The target was a C-type lectin domain-containing protein from Oryzias latipes.

Target sequence: MISPRWMILVCFSLISAENQDEEWQSFNRHLYYVSTTTADWQTSRDDCLSRGADLVVINDNEENNFVGGFNRKAWIGLYKEGDTWTWVDGSILTPCVSYWGPGEPNNVGNREDRAEIGRFANNVNSWNDAPGTTRNYWICEVEDFLETLKTF

Starting minibinder sequence: SGESKMKIATILFVAITIAQTNGEKDIAKKLGKLLKKIVLEDLSDKEMVELLKEVIELVKELIKKVKDEDDRELLEAILQASKKIKAELEQ

Here is the predicted structure of the unmutated complex.
């Protein structure tokens, strides 16, 4: 069965063939896109969705190091829902897989309900909470690529 | 067919990404030209078979050069998918 994301990815590939200079990177069987412009959190997420991806979900320390290695202050797929930090895939942030910077999240002005990576240079603990209206770079991720290819 | 075109485009996108990640700019450029061709031209099954032959050779070359085990696993899956699609088009 072809998933909706697979259909969008294929359509994106067909539409953007002329933009071969858009740079994606592979890591641990997933593909990542780093934006070249900045936008608010929701616009950033919508761009990822239009590419058949979503904002990156950081699952472990290795992924955090890889994503942090882009050296951009960038939106990740983590947002606050009520008092709970939730990833765009529906999973809930756990203490074991959280890389908040010193004193973060601090919810300055009671408006900081989106997470950004790269706030603290040269620190694996580089996440910060920020207002969703802040303009940041953003990072998209595509999952399940090996299993998709095996269905071909 | 349209389904074959979509699969080939996906294969090329993933292969290009792996080539770029591993600093194989020449292979990425060659694969990019093939992606443009499959997307922009109305290729016959015979023309798609010829395109897939070139994809297979470039992916084999990339497998020799890429050291990352996860990337190599994706490339092996791409190689097998390319061969399968080619065989289906040759029927």
């Amino acid at each position: 069965m072809i998933s909706p994301r697979w259909m969008i990815l294929v359509c994106f590939s067909l539409i953007s063939a002329e933009n071969q200079d858009e740079e994606w990177q592979s890591f641990n069987r997933h593909l990542y896109y780093v934006s070249t412009t900045t936008a608010d959190w929701q616009t950033s997420r919508d761009d990822c969705l239009s590419r058949g991806a979503d904002l990156v979900v950081i699952n472990d320390n290795e992924e955090n190091n890889f994503v942090g290695g882009f050296n951009r202050k960038a939106w990740i797929g983590l947002y606050k829902e009520g008092d709970t930090w939730t990833w765009v895939d529906g999973s809930i942030l756990t203490p074991c897989v959280s890389y908040w910077g010193p004193g973060e999240p601090n919810n300055v002005g009671n408006r900081e309900d989106r997470a950004e990576i790269g706030r603290f240079a040269n620190n694996v603990n580089s996440w910060n909470d920020a207002p969703g209206t802040t303009r940041n770079y953003w990072i998209c991720e595509v999952e399940d690529f090996l299993e998709t290819l095996k269905t071909f | 067919s349209g389904e074959s075109k979509m699969k080939i485009a996906t294969i090329l996108f993933v292969a290009i990404t792996i080539a770029q990640t591993n600093g194989e700019k020449d292979i990425a450029k060659k694969l990019g030209k093939l992606l443009k061709k499959i997307v922009l031209e109305d290729l016959s099954d015979k023309e798609m078979v010829e395109l897939l032959k070139e994809v297979i050779e470039l992916v084999k070359e990339l497998i020799k050069k890429v050291k990352d085990e996860d990337d190599r696993e994706l490339l092996e899956a791409i190689l097998q998918a390319s061969k399968k699609i080619k065989a289906e088009l040759e029927q």

All structures and effects reported here came from computational predictions of the interface, and none was measured.

## Mutant 1: F13L

Phe13, in binder helix 1, packed against target Leu9, Trp24 and Leu31. Against the running best, still the starting design, F13L lost on predicted affinity and was dropped. The leucine only grazed target Trp6, and binder Met6 lost target Val10. The smaller side chain probably could not span the hydrophobic patch that the ring had covered.

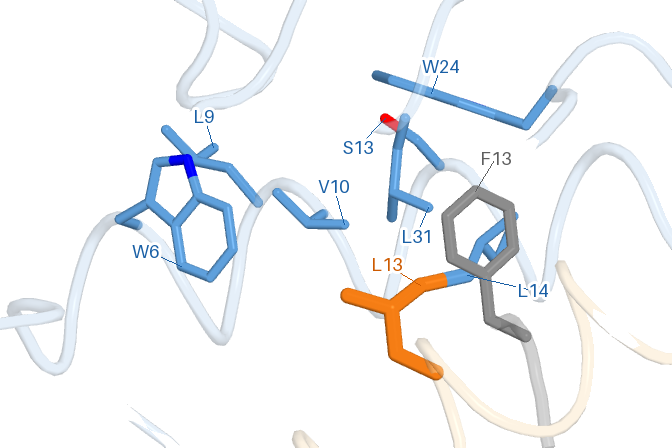
F13L near target Trp6, Leu9, Trp24 and Leu31, with the old side chain in gray, the new one in orange and target residues in blue. Only one of the repeated predictions is pictured each time, with dashes for its possible hydrogen bonds; the description keeps to bonds found in a majority of the models.

## Mutant 2: D70K

Asp70, in binder helix 4, lay against target Asn28 and formed a salt bridge with Arg29. Carrying D70K, the binder was predicted to bind more strongly, and it became the running best. Lysine touched both residues, and binder Phe13 gained target Phe12. The local contacts did not explain the gain, since a salt bridge had given way to neighboring positive charges.

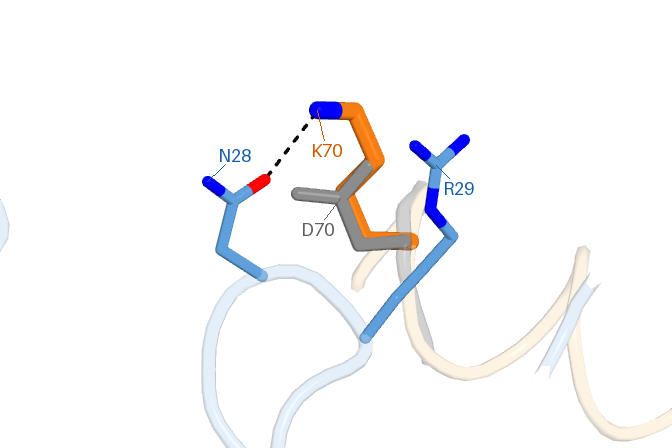
D70K beside target Asn28 and Arg29.

## Mutant 3: Q20L

Gln20, in binder helix 1, brushed target Glu23 and Trp24. As a result of Q20L, predicted affinity decreased sharply, and the change was discarded. The binder shifted, losing contacts with target Val10 and Ala17, while the leucine grazed Asp21 and Glu22. A nonpolar side chain may have been poorly suited to this acidic stretch.

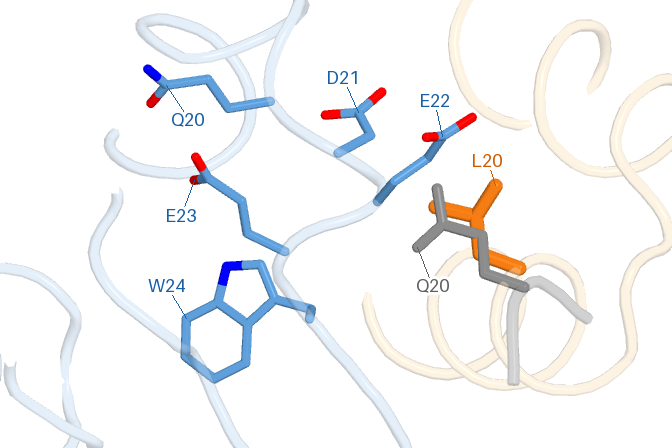
Q20L with target residues Gln20 through Trp24.

## Mutant 4: A77E/I78L/A81D

In binder helix 4, Ala77 and Ile78 rested on target Leu149, and Ala81 on Phe152. In the modelled complex, A77E/I78L/A81D was strongly affinity-reducing and was not kept. The binder could no longer be placed reliably. Two carboxylates facing hydrophobic residues were a plausible cause, although the three changes were not separated.

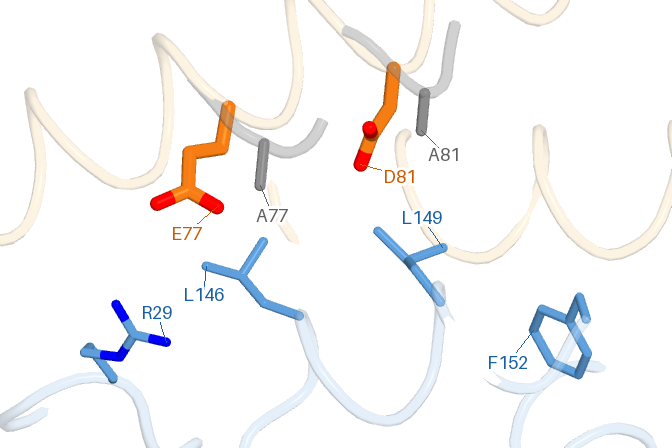
A77E and A81D with target Arg29, Leu146, Leu149 and Phe152.

## Mutant 5: L40F

Leu40, in binder helix 2, touched target Leu14. For L40F, the computed strength of binding stayed about the same, and Leu40 was retained. The phenylalanine made no consistent target contact, suggesting that the original contact had contributed little.

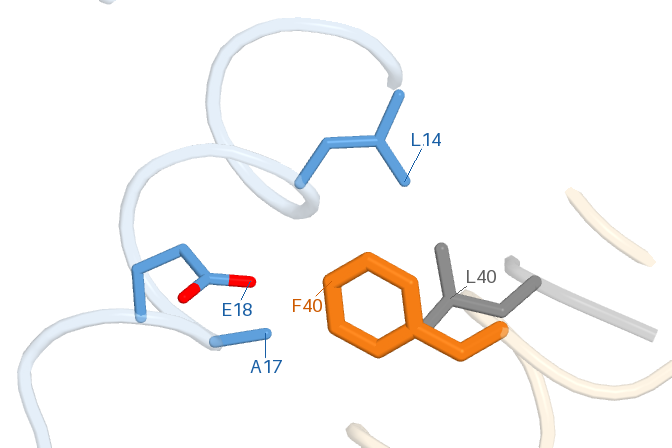
L40F with target Leu14, Ala17 and Glu18.

## Mutant 6: Q20E/K70P/A81G

Binder Gln20 lay at the fringe of target Glu23 and Trp24, Lys70 against Asn28 and Arg29, and Ala81 against Phe152. With Q20E/K70P/A81G, recognition of the target was expected to deteriorate, and the running best stood. Glu20 found no lasting partner, Pro70 kept only Asn28, and Gly81 scarcely reached Phe152; binder Phe13 also lost target Phe12. Reduced packing and the tendency of proline and glycine to weaken helices could both have contributed.

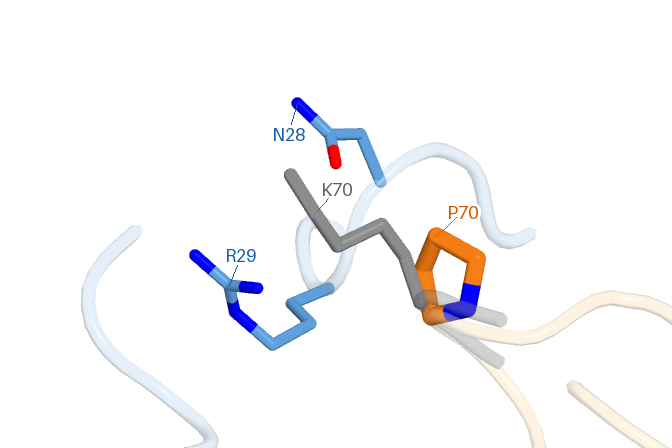
K70P beside target Asn28 and Arg29.

## Mutant 7: F13E

Binder Phe13 contacted target Leu9, Phe12, Trp24 and Leu31. Against the running best, F13E fell behind on predicted affinity and was rejected. Glutamate touched target Phe12 and Ser13 and hydrogen-bonded to Ser16, but gave up the other three partners. As with leucine, the loss of aromatic packing on Trp24 and Leu31 was the likely cost.

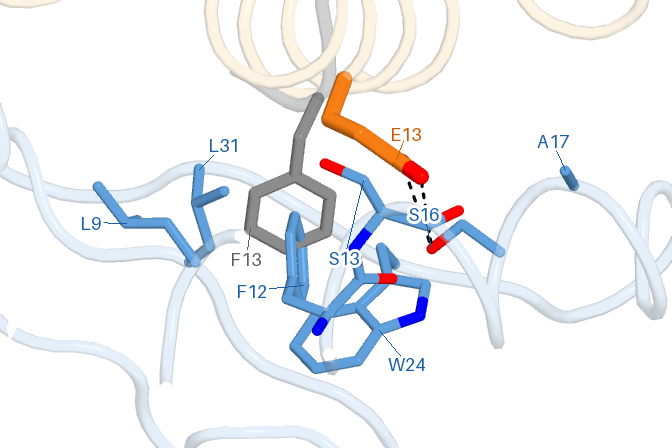
F13E with target Leu9, Phe12, Ser13, Ser16, Trp24 and Leu31.

## Mutant 8: V39A

Val39, in binder helix 2, packed on target Leu14. Carrying V39A, the binder was predicted to be little different from the running best, which kept Val39. Alanine still reached Leu14, so the valine's extra bulk appeared dispensable in this pose.

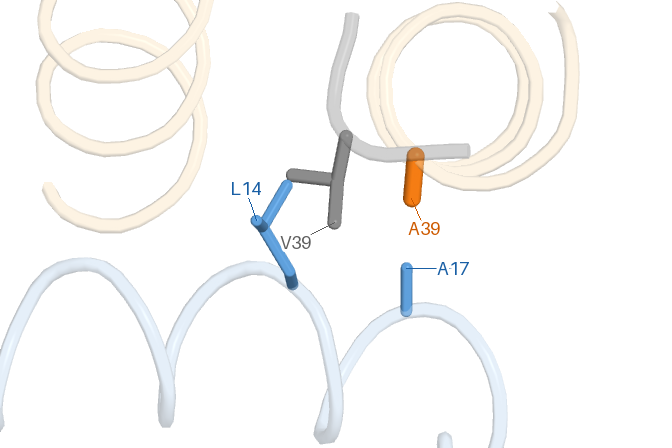
V39A near target Leu14 and Ala17.

## Mutant 9: T17V

Thr17, in binder helix 1, sat on the target strand residues Trp24, Gln25, Ser26 and Leu31. After T17V, predicted affinity roughly held, and the change was not adopted here. The similarly shaped valine kept the same partners, implying that the hydroxyl was unnecessary. Elsewhere, binder Lys36 exchanged target Ala17 for a salt bridge with Glu18, and binder Phe13 lost target Phe12.

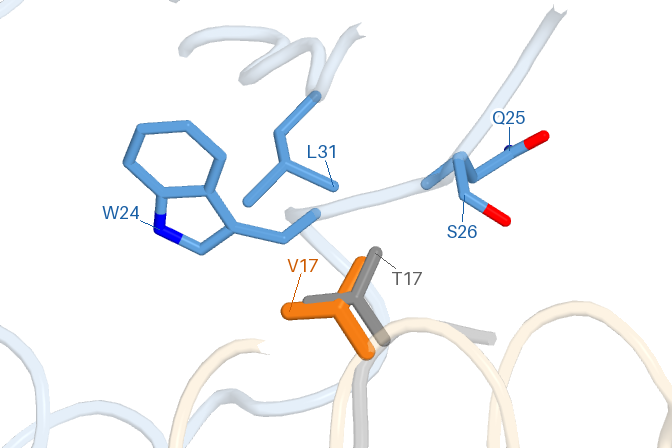
T17V against target Trp24, Gln25, Ser26 and Leu31.

## Mutant 10: M6E/G32K

Met6, in binder helix 1, touched target Val10, whereas Gly32, in helix 2, had no regular partner. In the modelled complex, M6E/G32K was affinity-enhancing and became the running best. Glu6 still touched Val10 and Lys32 made no persistent contact, but binder Gln20 gained a hydrogen bond to the backbone of target Trp24. The benefit may have been indirect, perhaps from replacing a helical glycine, but could not be assigned to either change.

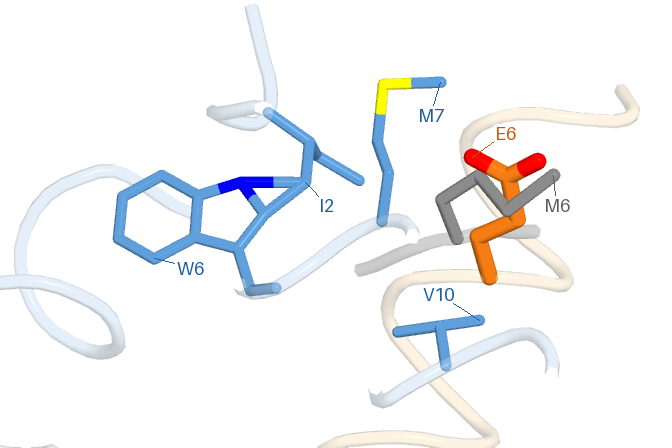
M6E with target Ile2, Trp6, Met7 and Val10.

## Mutant 11: A9L/T17V/Q20N

Along binder helix 1, Ala9 grazed target Val10, Thr17 rested on Trp24, Gln25, Ser26 and Leu31, and Gln20 hydrogen-bonded to the Trp24 backbone. For A9L/T17V/Q20N, the computed strength of binding grew, and all three changes entered the running best.

The pose shifted: Leu9 packed on target Ile8 and Cys11, Val17 kept the threonine's partners, and Asn20 hydrogen-bonded to Asp21. Binder Thr10 and Phe13 gained target Met7, and Phe13 traded target Leu9 for Val10, while binder Val39 left target Leu14. T17V alone had been neutral earlier, so the added hydrophobic packing or the new hydrogen bond seemed likelier explanations, though neither was isolated.

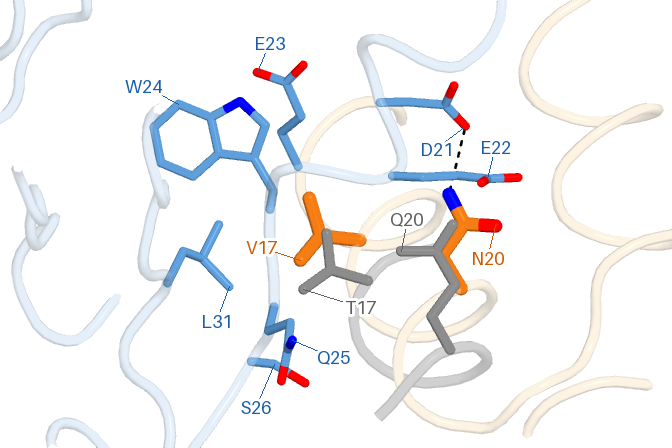
T17V and Q20N with target Asp21 through Ser26 and Leu31.

## Mutant 12: A81E

Binder Ala81 faced the ring of target Phe152. With A81E, recognition was expected to worsen, and alanine was retained. Glutamate touched both Leu149 and Phe152, while helix 1 contacts rearranged and binder Leu9 lost target Ile8 and Cys11. Placing a larger, charged side chain against these nonpolar residues probably cost more than the extra contact returned.

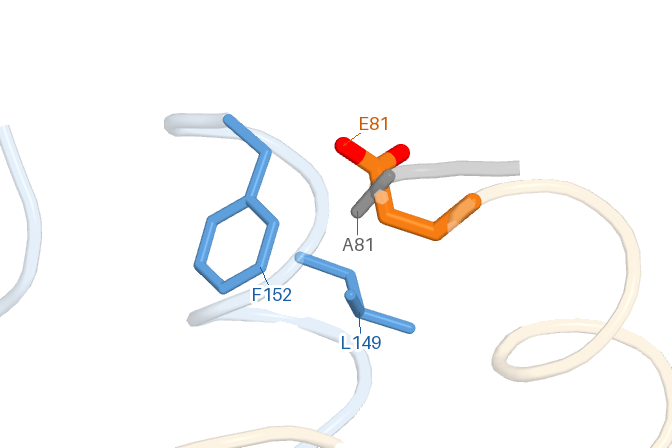
A81E beside target Leu149 and Phe152.

## Mutant 13: K70N

Binder Lys70 lay against target Asn28 and close to the like charge of Arg29. Against the running best, K70N tied on predicted affinity and was not carried forward. Asparagine touched both residues and hydrogen-bonded to Asn28, and binder Glu73 gained target Leu146. The earlier benefit of D70K may therefore have come from removing aspartate, with no need for a positive charge.

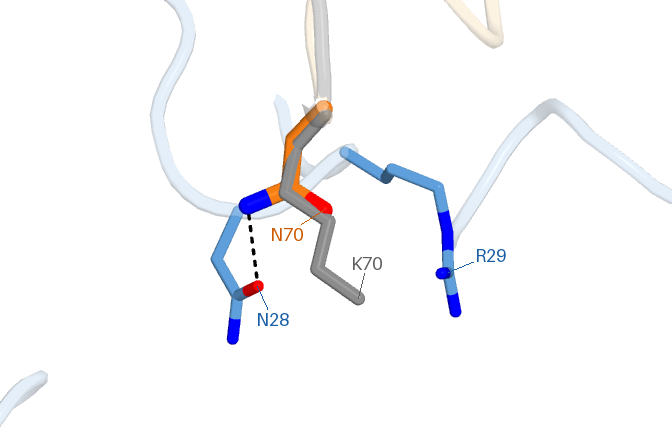
K70N beside target Asn28 and Arg29.

## Mutant 14: K84R/I85V

In binder helix 4, Lys84 packed on target Phe152 and hydrogen-bonded to its backbone, while Ile85 only skimmed it. Carrying K84R/I85V, the binder was predicted to bind about as well as the running best, which remained in place. Arginine kept these interactions and added hydrogen bonds to the Leu149 and Lys150 backbones; valine stayed marginal. Such bonds at an exposed chain end may offer little advantage over bonds to water.

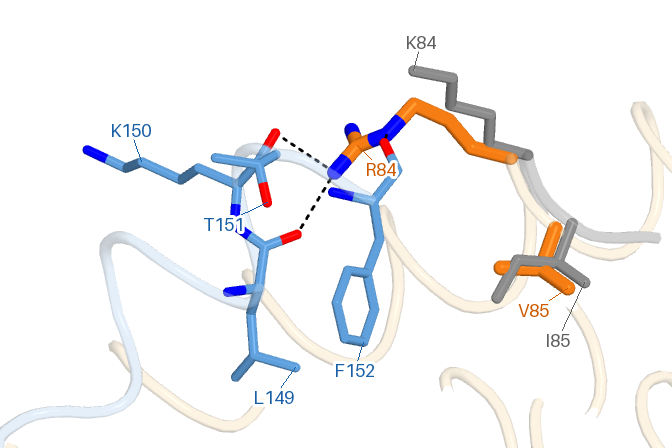
K84R and I85V with target Leu149 through Phe152.

## Mutant 15: E6M/E73K/A81L

Binder Glu6 touched target Pro4, Glu73 in helix 4 formed a salt bridge with Arg29, and Ala81 packed on Phe152. As a result of E6M/E73K/A81L, predicted affinity dropped steeply, and the mutant was set aside. No dependable binding arrangement emerged. Charge reversal beside Arg29 and crowding at Phe152 were both plausible causes, and the return to Met6 could not be excluded.

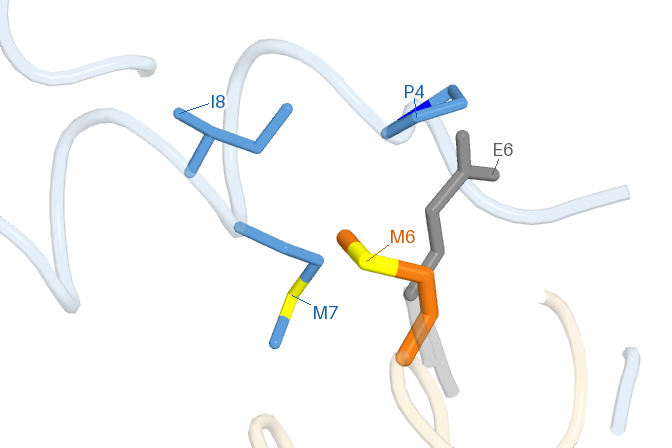
E6M near target Pro4, Met7 and Ile8.

## Mutant 16: F13L/L74M

Binder Phe13 now contacted target Met7, Val10, Leu14, Trp24, Leu31 and Phe145, while Leu74, in helix 4, contacted Arg29, Phe145 and Leu146. In the modelled complex, F13L/L74M was markedly affinity-reducing and was abandoned. Met74 kept the old partners and added Leu149. Leu13, however, touched only target Trp6, Val10, Cys11 and Leu14, and binder Leu9, Thr10 and Leu35 each lost a contact. Given mutant 1, removal of the ring probably contributed, though L74M was not tested alone.

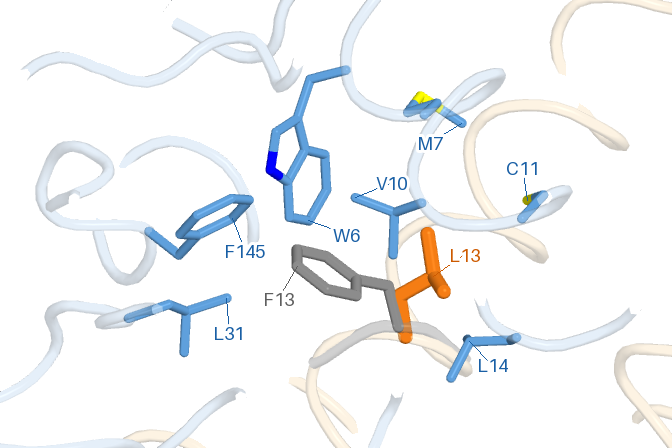
F13L with target Trp6, Met7, Val10, Leu14, Leu31 and Phe145.

## Mutant 17: E6Y/V39Y/L74D

Binder Glu6 rested on target Pro4, Val39 on Phe12 and Ile15, and Leu74 on Arg29, Phe145 and Leu146. For E6Y/V39Y/L74D, the computed strength of binding shrank greatly, and the running best was kept. Tyr6 moved to target Ile2 and Tyr39 to Leu14. Asp74 formed a salt bridge with Arg29 but lost Leu146, and binder Thr10 and Phe13 both lost target Phe145. A charge beside Phe145 may have disrupted the hydrophobic center, although the tyrosines could also have been responsible.

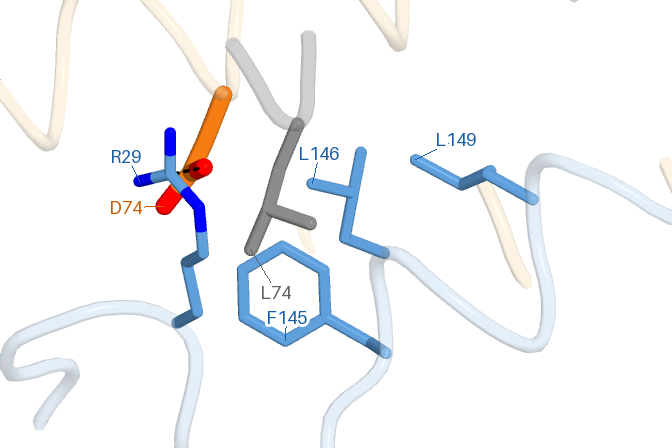
L74D with target Arg29, Phe145, Leu146 and Leu149.

## Final design and target preferences

The overall best was mutant 11, carrying M6E/A9L/T17V/Q20N/G32K/D70K. Its interface was confidently modelled, and its predicted binding was far stronger than that of the starting design.

Final sequence: SGESKEKILTILFVAIVIANTNGEKDIAKKLKKLLKKIVLEDLSDKEMVELLKEVIELVKELIKKVKDEKDRELLEAILQASKKIKAELEQ

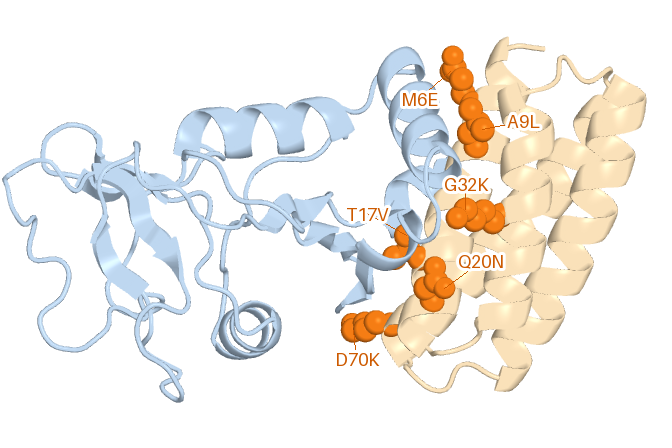
The final complex, with the target in pale blue, the binder in pale orange and side chains that differ from the start as orange spheres.

The predictions favored a largely hydrophobic interface built around the aromatic binder Phe13, which bridged the target's N-terminal helix, Trp24, Leu31 and Phe145. Binder Leu9, Leu35, Val39 and Leu40 covered more of that helix, and either valine or threonine suited position 17. Against target Phe145, Leu146, Leu149 and Phe152, the best design used nonpolar Leu74 and Ile78 with small Ala77 and Ala81.

Polar binder residues lined the edges: Asn20 and, in the final pose, Lys32 met target Asp21; Thr21 and Asp71 hydrogen-bonded to Ser26; and Glu73 paired with Arg29. Lysine or asparagine suited position 70, and lysine or arginine position 84.

The predictions argued against leucine or glutamate at binder position 13, leucine at 20, aspartate at 70 and glutamate at 81. Acidic residues at 74 or 77, proline at 70, lysine at 73 and other replacements of Ala81 were disfavored only in combinations, so the case against each was less certain.